Researcher: A cysteine sits in a target loop right at the binding site, flanked by helices. The target is a TetR family transcriptional regulator from Actinomycetes, possibly just one domain, and the binder is a nanobody.

Target: MRIDAAQRIQKENRVRAAMDRLLRGEIPPGGGCDIKTLAREAGVDRTAFYGNRPCAHLRTEFEQRVQQLQDAGQTPDPKTAQIERLKSEIDKLRNRLNQANSTVEELSDFRTQALARLAAQHEEILRLRATPDPNTNIARLPPTRQKTIGPC

Starting nanobody: QVQLVESGGGLVQTGGSLRLSCAASGRDSDFDLTGWFRQAPGKEREFVSSISRAGSTTFYANSVKGRFTISRDNAKNTVYLQMNSLKAEDTAVYYCAADDSFSLYSRRQEAYDYWGQGTQVTVSS

In silico complex, binder last:
């Protein structure tokens, strides 16, 4: 398919538009003026900004514009930066919690299966012990034949 | 599990040089932003320098420009701070800091999720 040049231009336009918004302080909820938010706002995979990928030059442009703003003393309010970083930390902790909960579910499933196997093994042990041993024939006893001694 | 380990601190005379190293290890240790902060006794932690993943974008506090140079070796996943022309006011605990996303607030400690335990640098007259 021969539309990849048009798709690349559209992607670059989205990235540049998002970059412009972020650098003038238009930060979405839960975001910051950073590469992670840039990728999310532009609808591109974050890995596109690294290596020989199509958006690597746009990451370099973003970094250079950030440096220019910092050198000129034109960075936004530090409280806003702290709020956005705390929101990002909350998201990271939520993801870790979700992974921990999944691990607990896996361990609970393992525990349930292990208990069922132990219960089945216990039942089999009881069954085998209840089966009379043919070799437990009792020595010939008194003339009374009240007891059947035999193999089970 | 991410770990940052600083090394290269010590005692040096005024005008001397030291090179600090920050080695990153663990899963997801390809950080977008790595830098150095320092804290002298009784003072707030302050920004020293930071560097982007590609190494092409660097930041320096005004008090260290021209004396300190930040660099990185991505093959070793290590960031270096070359400190020349050291002064008594450079005496502090130096902390390596890193984050998985390059940001406009790279001079602020709030932009960094990961921190080392610190290495002492003492500059004597």
């Amino acid at each position: 398919m021969r539309i990849d040049a048009a798709q690349r231009i559209q992607k670059e336009n989205r990235v540049r538009a998002a970059m412009d918004r972020l650098l003038r302080g238009e930060i979405p909820p839960g975001g910051g003026c950073d590469i992670k938010t840039l990728a999310r706002e532009a609808g591109v995979d974050r890995t596109a900004f690294y290596g020989n990928r199509p958006c690597a030059h746009l990451r370099t442009e973003f970094e250079q514009r950030v440096q220019q703003l910092q050198d000129a003393g034109q960075t936004p309010d530090p409280k806003t930066a702290q709020i956005e970083r705390l929101k990002s930390e909350i998201d990271k902790l939520r993801n870790r919690l979700n992974q921990a909960n999944s691990t607990v579910e896996e361990l609970s499933d393992f525990r349930t299966q292990a208990l069922a196997r132990l219960a089945a093994q216990h039942e089999e042990i009881l069954r085998l012990r209840a089966t009379p041993d043919p070799n437990t024939n009792i020595a010939r006893l008194p003339p009374t034949r009240q007891k059947t001694i035999g193999p089970c | 599990q991410v770990q940052l380990v600083e090394s290269g601190g010590g005692l040096v005379q005024t005008g001397g040089s030291l090179r600090l190293s920050c080695a990153a290890s663990g899963r997801d240790s390809d950080f977008d932003l790595t830098g150095w902060f320092r804290q002298a006794p009784g003072k707030e932690r302050e920004f020293v320098s930071s560097i982007s993943r590609a190494g092409s974008t660097t930041f320096y506090a005004n008090s260290v420009k021209g004396r300190f140079t930040i660099s990185r070796d991505n093959a070793k996943n290590t960031v270096y701070l070359q400190m020349n022309s050291l002064k008594a006011e450079d005496t502090a605990v130096y902390y390596c800091a890193a984050d998985d996303s390059f940001s406009l607030y790279s001079r602020r400690q709030e932009a960094y999720d990961y921190w080392g335990q610190g290495t002492q640098v003492t500059v004597s007259s």

Modeller: That is the target's C33. All structures and outcomes here are computed predictions, untested by experiment. Numbering runs sequentially along each chain, not by an antibody scheme. Mutations are always in the nanobody, and each mutant is compared with the baseline, the best design so far.

Researcher: Take S to G at position 101, S to N at 103 and R to W at 108, all in CDR3. Both serines touch target D34, S101 also hydrogen-bonds to the backbone of target I35 and K36, and R108 rests on target P78. Would this mutant bind less well?

Modeller: Yes, far less well in the prediction, with no reliable pose. Glycine has no side chain to make those hydrogen bonds, though any of the three could be responsible.

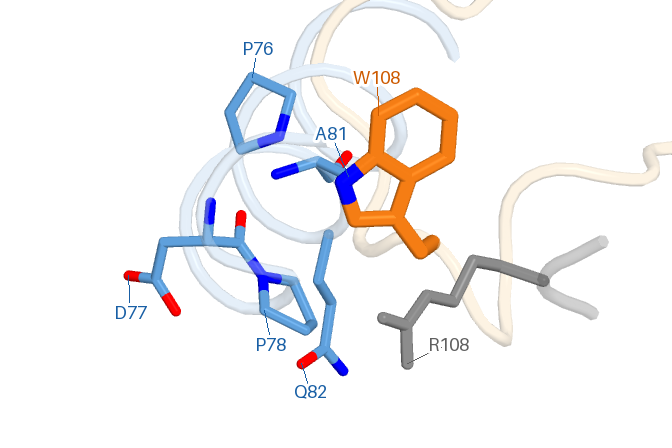
R to W at position 108, overlaid on the baseline pose near target P76, P78 and A81, with the old side chain gray, the new orange and target residues blue. Throughout, dashed lines are the polar contacts of just the one model drawn; the text counts only contacts that most of the models share.

Researcher: A basic question: what do S to N at position 103 and Y to S at 105 do to affinity? S103 touches target D34, and Y105 lies against target P76 and A81.

Modeller: They sharply reduce predicted affinity, leaving the placement uncertain. This mutant shares N103 with the previous one, so that site may be cramped, but losing the tyrosine ring could also matter.

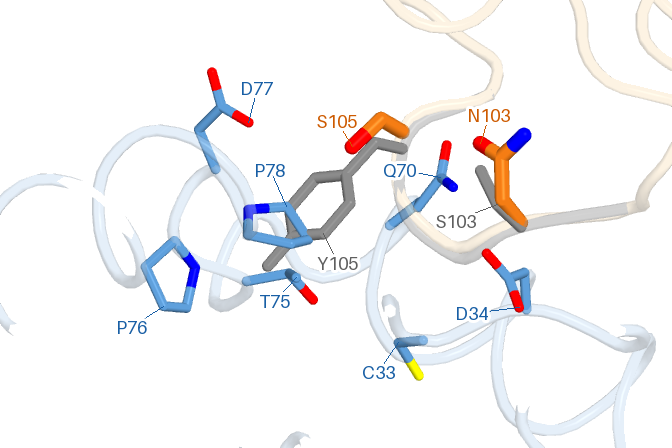
Y to S at position 105 and S to N at 103, near target D34, T75 and P76.

Researcher: What about F to M at position 102, S to M at 103 and E to W at 110? F102 nestles against target F62, E63 and V66, S103 against D34, and E110 reaches target Q82 and R85.

Modeller: Predicted affinity falls steeply, and no dependable complex emerges. Crowding at 103 is again plausible, though unproven.

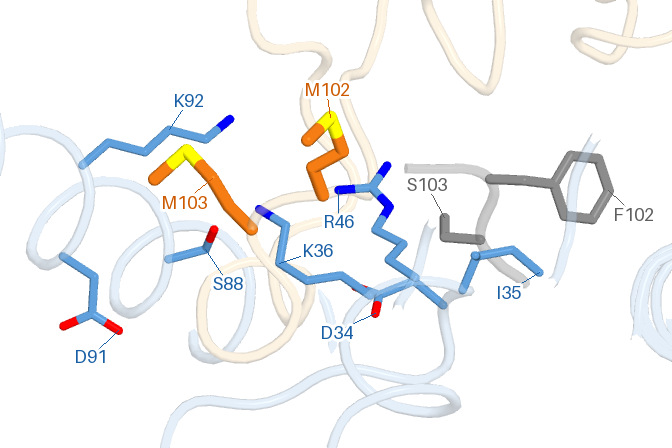
F to M at position 102 and S to M at 103, overlaid on the baseline pose near target D34, I35 and K36.

Researcher: Rate A to D at position 54 with S to N at 101: helps, hurts or neutral? A54, in CDR2, only grazes target R59, while S101 holds the target's D34 to K36 stretch.

Modeller: It helps in the prediction, and both mutations enter the baseline. D54 forms a salt bridge with R59, despite the like charge of target E63 nearby. N101 keeps the hydrogen bonds to the backbone and adds one to D34. Either new polar link could explain the gain.

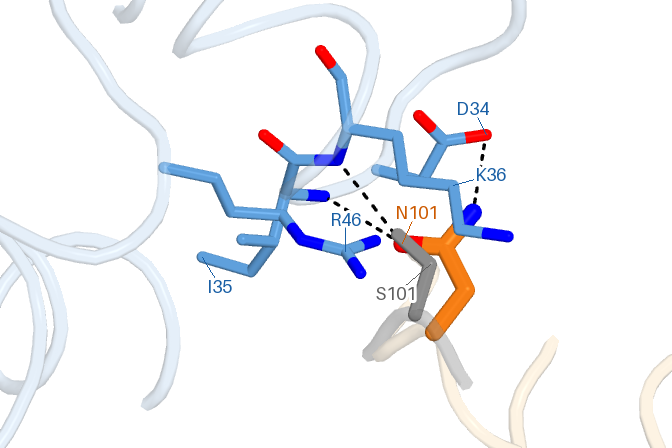
S to N at position 101, beside target D34, I35, K36 and R46.

Researcher: Consider T to N at position 57, F to L at 102 and Y to T at 105. T57 hydrogen-bonds to target E63, F102 sits among target I35, F62, E63 and V66, and Y105 meets target T75, P76 and P78. Is this a poorer binder?

Modeller: Yes, a far poorer predicted binder, with no trustworthy pose. Removing two aromatic rings may cost too much packing.

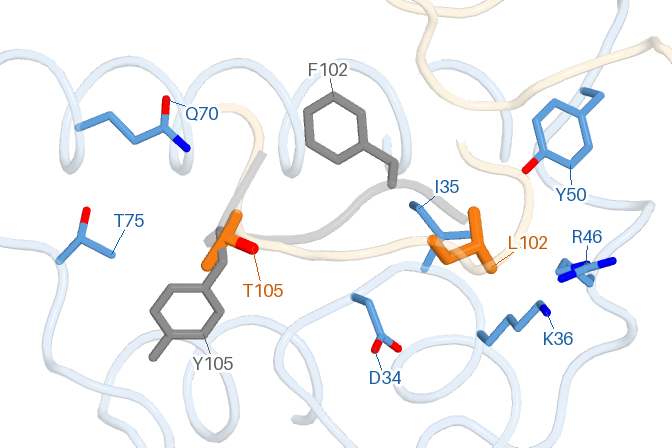
F to L at position 102 and Y to T at 105, overlaid on the baseline pose near target I35, Q70 and T75.

Researcher: Could R to Y at position 53, S to N at 56 and S to E at 106 tighten the hold? R53 leans on target Y50, S56 skims target R59, T60 and E63, and S106 hydrogen-bonds to target Q70.

Modeller: No, the modelled hold is far looser, and the pose is unresolved. The bulk of glutamate may not suit the spot beside Q70, but the cause is unclear.

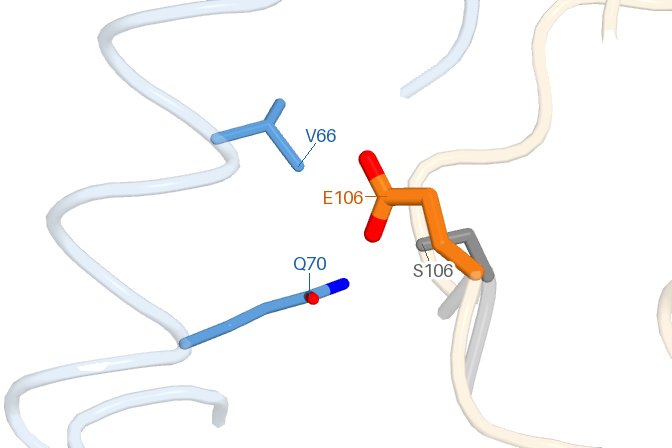
S to E at position 106, overlaid on the baseline pose beside target V66 and Q70.

Researcher: Would S to T at position 52, S to D at 56 and T to V at 57 bind less well? S52 and T57 both hydrogen-bond to target E63, and S56 has only glancing contacts.

Modeller: No, it is predicted to bind better, and all three carry forward. T52 now packs against E63, V57 lies across target E63, Q64 and Q67, and D56 just brushes target T60. Both hydrogen bonds go, as does the close approach of the nanobody's D54 to E63. I infer that snug packing and less repulsion outweigh the lost bonds.

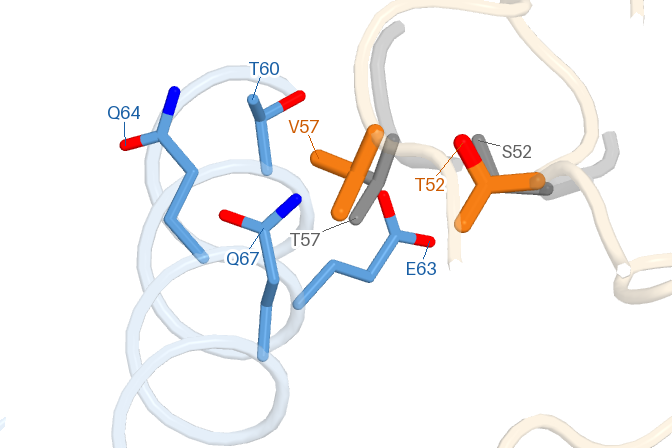
T to V at position 57 and S to T at 52, against target T60, E63, Q64 and Q67.

Researcher: What do R to I at position 53, V to Q at 57 and F to W at 59 do to affinity? R53 touches target Y50, V57 covers that same helix, and F59 rests on target V66, Q67 and Q70.

Modeller: They greatly reduce predicted affinity. I53 still meets Y50, but Q57 hardly reaches the helix, and W59 keeps only Q67, adding a hydrogen bond there. The nanobody's T58 loses its backbone bond to Q67, and its K65 loses a salt bridge to target D71. The larger side chains probably unseat CDR2.

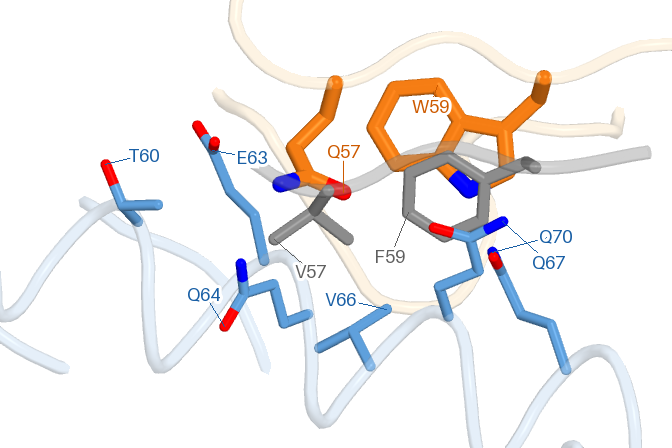
F to W at position 59 and V to Q at 57, along target E63, V66, Q67 and Q70.

Researcher: How does affinity respond to F to L at position 59, S to G at 103 and L to M at 104? F59 covers target V66, Q67 and Q70, and S103 touches target D34. L104 pairs backbones with target C33 and lies among V66, T75 and P76.

Modeller: Predicted affinity drops a long way, with no convincing pose. Glycine may make the loop too flexible, or the new hydrophobic shapes may fit poorly.

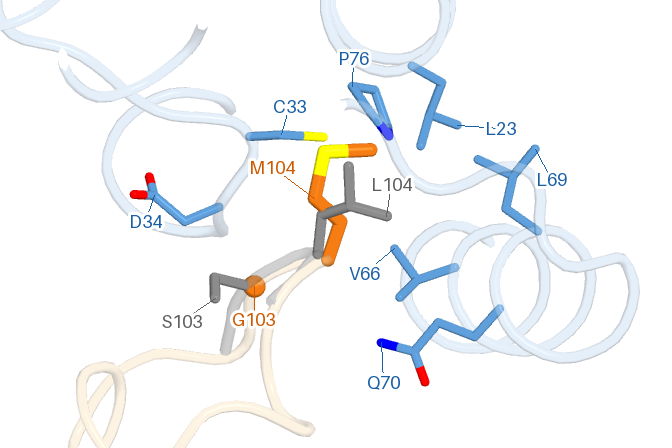
L to M at position 104 and S to G at 103, overlaid on the baseline pose near target C33, D34 and V66.

Researcher: Rate D to Y at position 32, D to Y at 54 and V to H at 57. D32, in CDR1, makes a salt bridge with target R46 and a hydrogen bond with Y50. D54 pairs with target R59, and V57 sits on the E63 helix.

Modeller: It hurts badly in the prediction, and no clear pose remains. Tyrosines cannot replace the charges that paired with two target arginines, which is a likely cost.

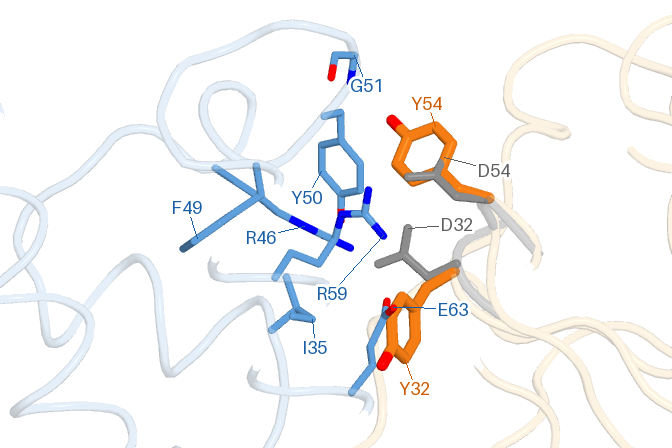
D to Y at positions 32 and 54, overlaid on the baseline pose near target R46, Y50 and R59.

Researcher: Is the mutant with R to S at position 53 and L to R at 104 a poorer binder? R53 lies on target Y50, and L104 against target C33, V66, T75 and P76.

Modeller: Yes, far poorer as modelled, with uncertain placement. Arginine brings a charge to a largely nonpolar patch, and serine may be too short to cover Y50.

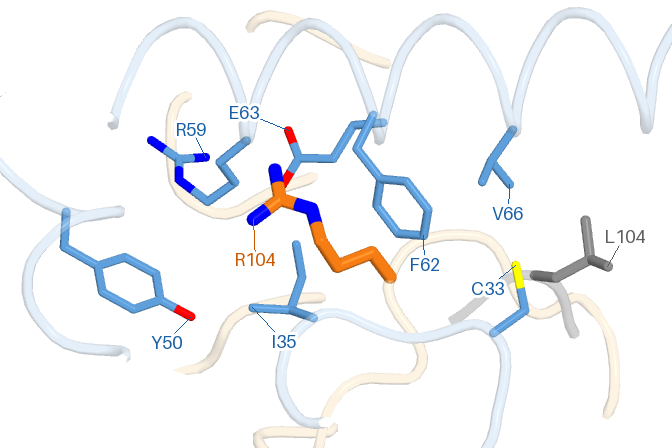
L to R at position 104, overlaid on the baseline pose near target C33, I35, F62 and V66.

Researcher: Could D to N at position 99, S to V at 106 and Q to A at 109 give a tighter hold? Only S106 has a steady contact, its hydrogen bond to target Q70.

Modeller: Yes, a tighter predicted hold, and this becomes the baseline. V106 packs against Q70, while N99 and A109 make no lasting contact. Some interactions disappear, including the salt bridge from the nanobody's D100 to target K36, so contacts alone do not explain the gain. Valine may fit better, or the other two may help shape the loop.

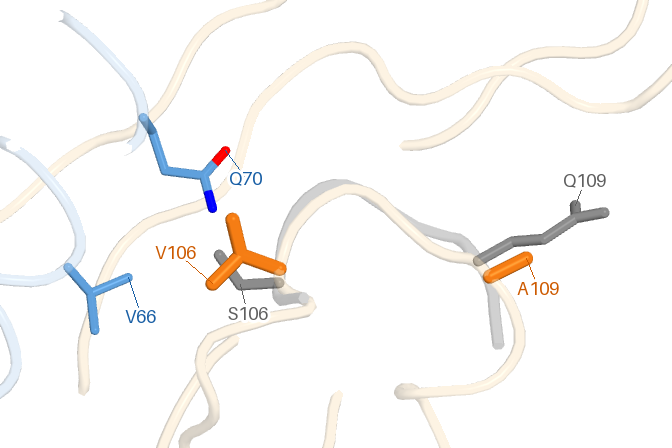
S to V at position 106 and Q to A at 109, with target V66 and Q70.

Researcher: Would F to M at position 102 with L to V at 104 bind less well? F102 touches target F62, E63 and V66, and L104 touches target C33, V66 and T75.

Modeller: Yes, it is expected to bind less well. Both backbone hydrogen bonds, to target I35 and C33, survive, and V104 keeps the same partners. M102 reaches I35 but loses F62. The original pair probably fills this surface more closely.

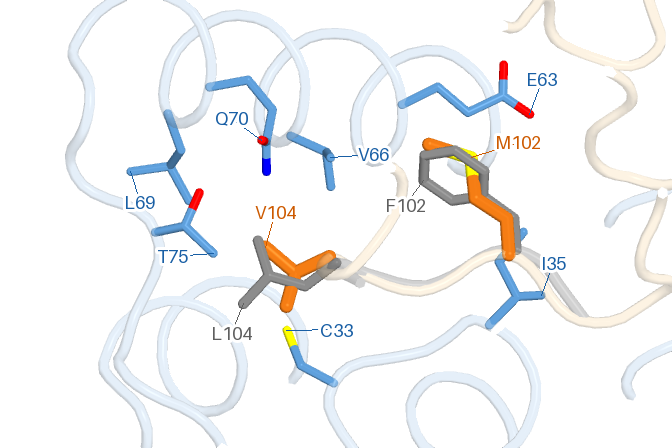
L to V at position 104 and F to M at 102, among target C33, I35, E63 and V66.

Researcher: What do D to T at position 54, F to L at 59 and L to F at 104 do to affinity? They replace the residues on target R59, on the V66 to Q70 stretch and on C33, respectively.

Modeller: They reduce predicted affinity sharply, and the nanobody shifts. T54 has no stable partner, while L59 and F104 land on target D109 and F110, far along the chain. Disturbing three anchors together seems to cost the original site.

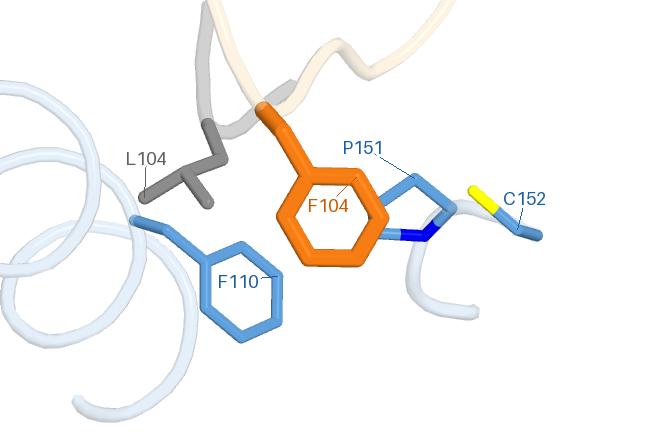
L to F at position 104, with the old binder laid onto the new pose near target F110, P151 and C152.

Researcher: And the effect on affinity of F to Y at position 102 with L to F at 104? Both old side chains touch target V66, with F102 also on F62 and L104 on C33.

Modeller: Predicted affinity is far lower, with no credible pose. An added hydroxyl and a larger ring may overfill this hydrophobic patch.

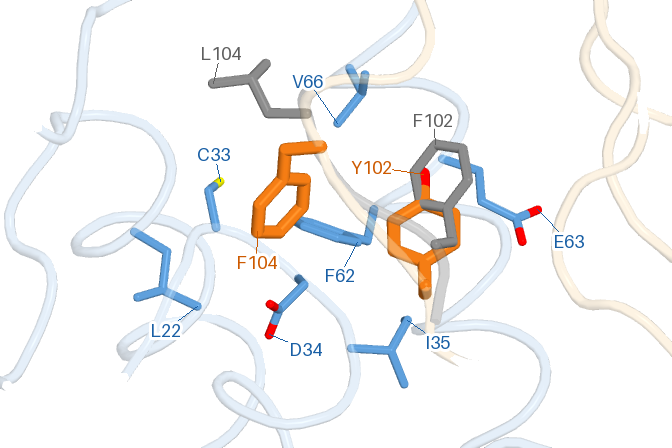
L to F at position 104 and F to Y at 102, overlaid on the baseline pose near target C33, I35, F62 and V66.

Researcher: Rate N to R at position 101, S to R at 103 and R to L at 107. N101 and S103 both touch target D34, and R107 hydrogen-bonds to target Q70.

Modeller: It hurts greatly in the prediction, and the pose is undetermined. D34 might attract arginine, but two long side chains probably cannot fit where the backbones run so close.

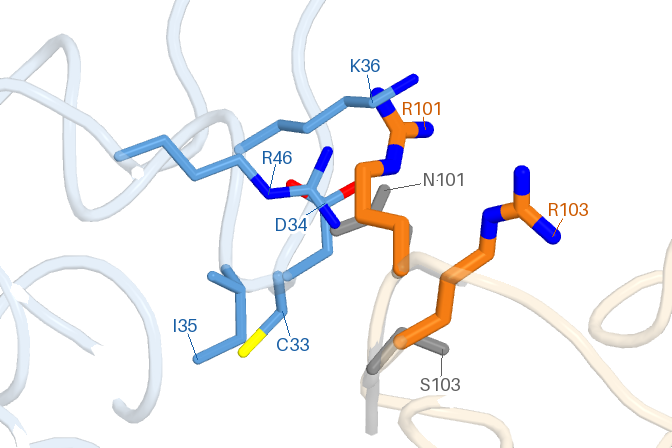
N to R at position 101 and S to R at 103, overlaid on the baseline pose near target D34, K36 and R46.

Researcher: Is the mutant with N to D at position 101 and R to A at 108 a poorer binder? N101 hydrogen-bonds to target D34 and the backbone of I35 and K36, while R108 only grazes target K79.

Modeller: Yes, a poorer predicted binder. D101 gains a salt bridge with target R46, but loses the bonds to D34 and I35 and sits near the negative charge of D34. A108 just brushes target A81. Repulsion is the likelier cause, though the mutations are not separated.

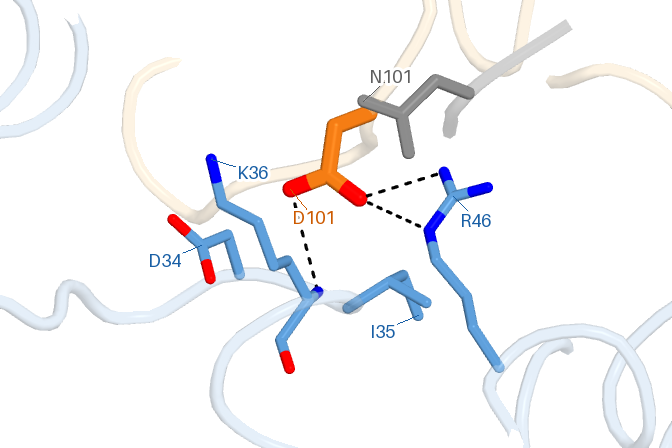
N to D at position 101, beside target D34, I35, K36 and R46.

Researcher: Which design comes out best overall?

Modeller: The baseline carrying T52, D54, D56, V57, N99, N101, V106 and A109. It has a confident modelled interface and is predicted to bind far better than the start.

Final nanobody: QVQLVESGGGLVQTGGSLRLSCAASGRDSDFDLTGWFRQAPGKEREFVSSITRDGDVTFYANSVKGRFTISRDNAKNTVYLQMNSLKAEDTAVYYCAANDNFSLYVRRAEAYDYWGQGTQVTVSS

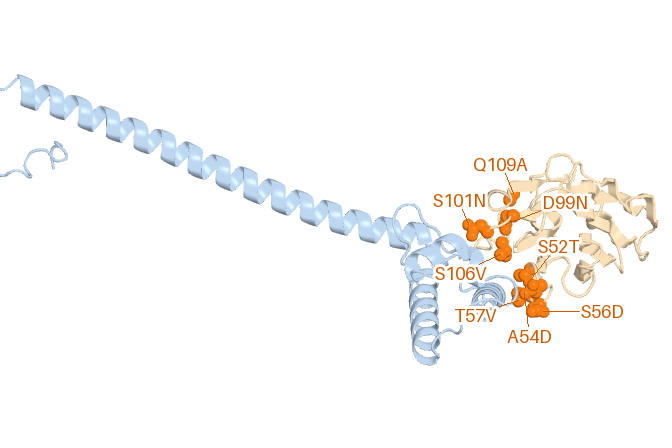
The final complex, with the target pale blue, the nanobody pale orange and the side chains that differ from the start as orange spheres.

Researcher: So what does this target want from a binder?

Modeller: The predictions favor a CDR3 that pairs backbones with target C33 and I35, using phenylalanine at 102 and leucine at 104 to cover the patch around target V66. Beside target D34, they favor a neutral amide at 101 and serine at 103. Along the target helix from E63 to Q70, they favor compact, branched residues at 52, 57 and 106, with phenylalanine at 59. Aspartates at 32 and 54 answer target R46 and R59, and the nanobody's R53 covers target Y50.

They disfavor reshaping 102 and 104, adding bulk at 57 or 103, putting charge at 101 and removing those aspartates. Since every mutant combines mutations, each single-position preference remains an inference.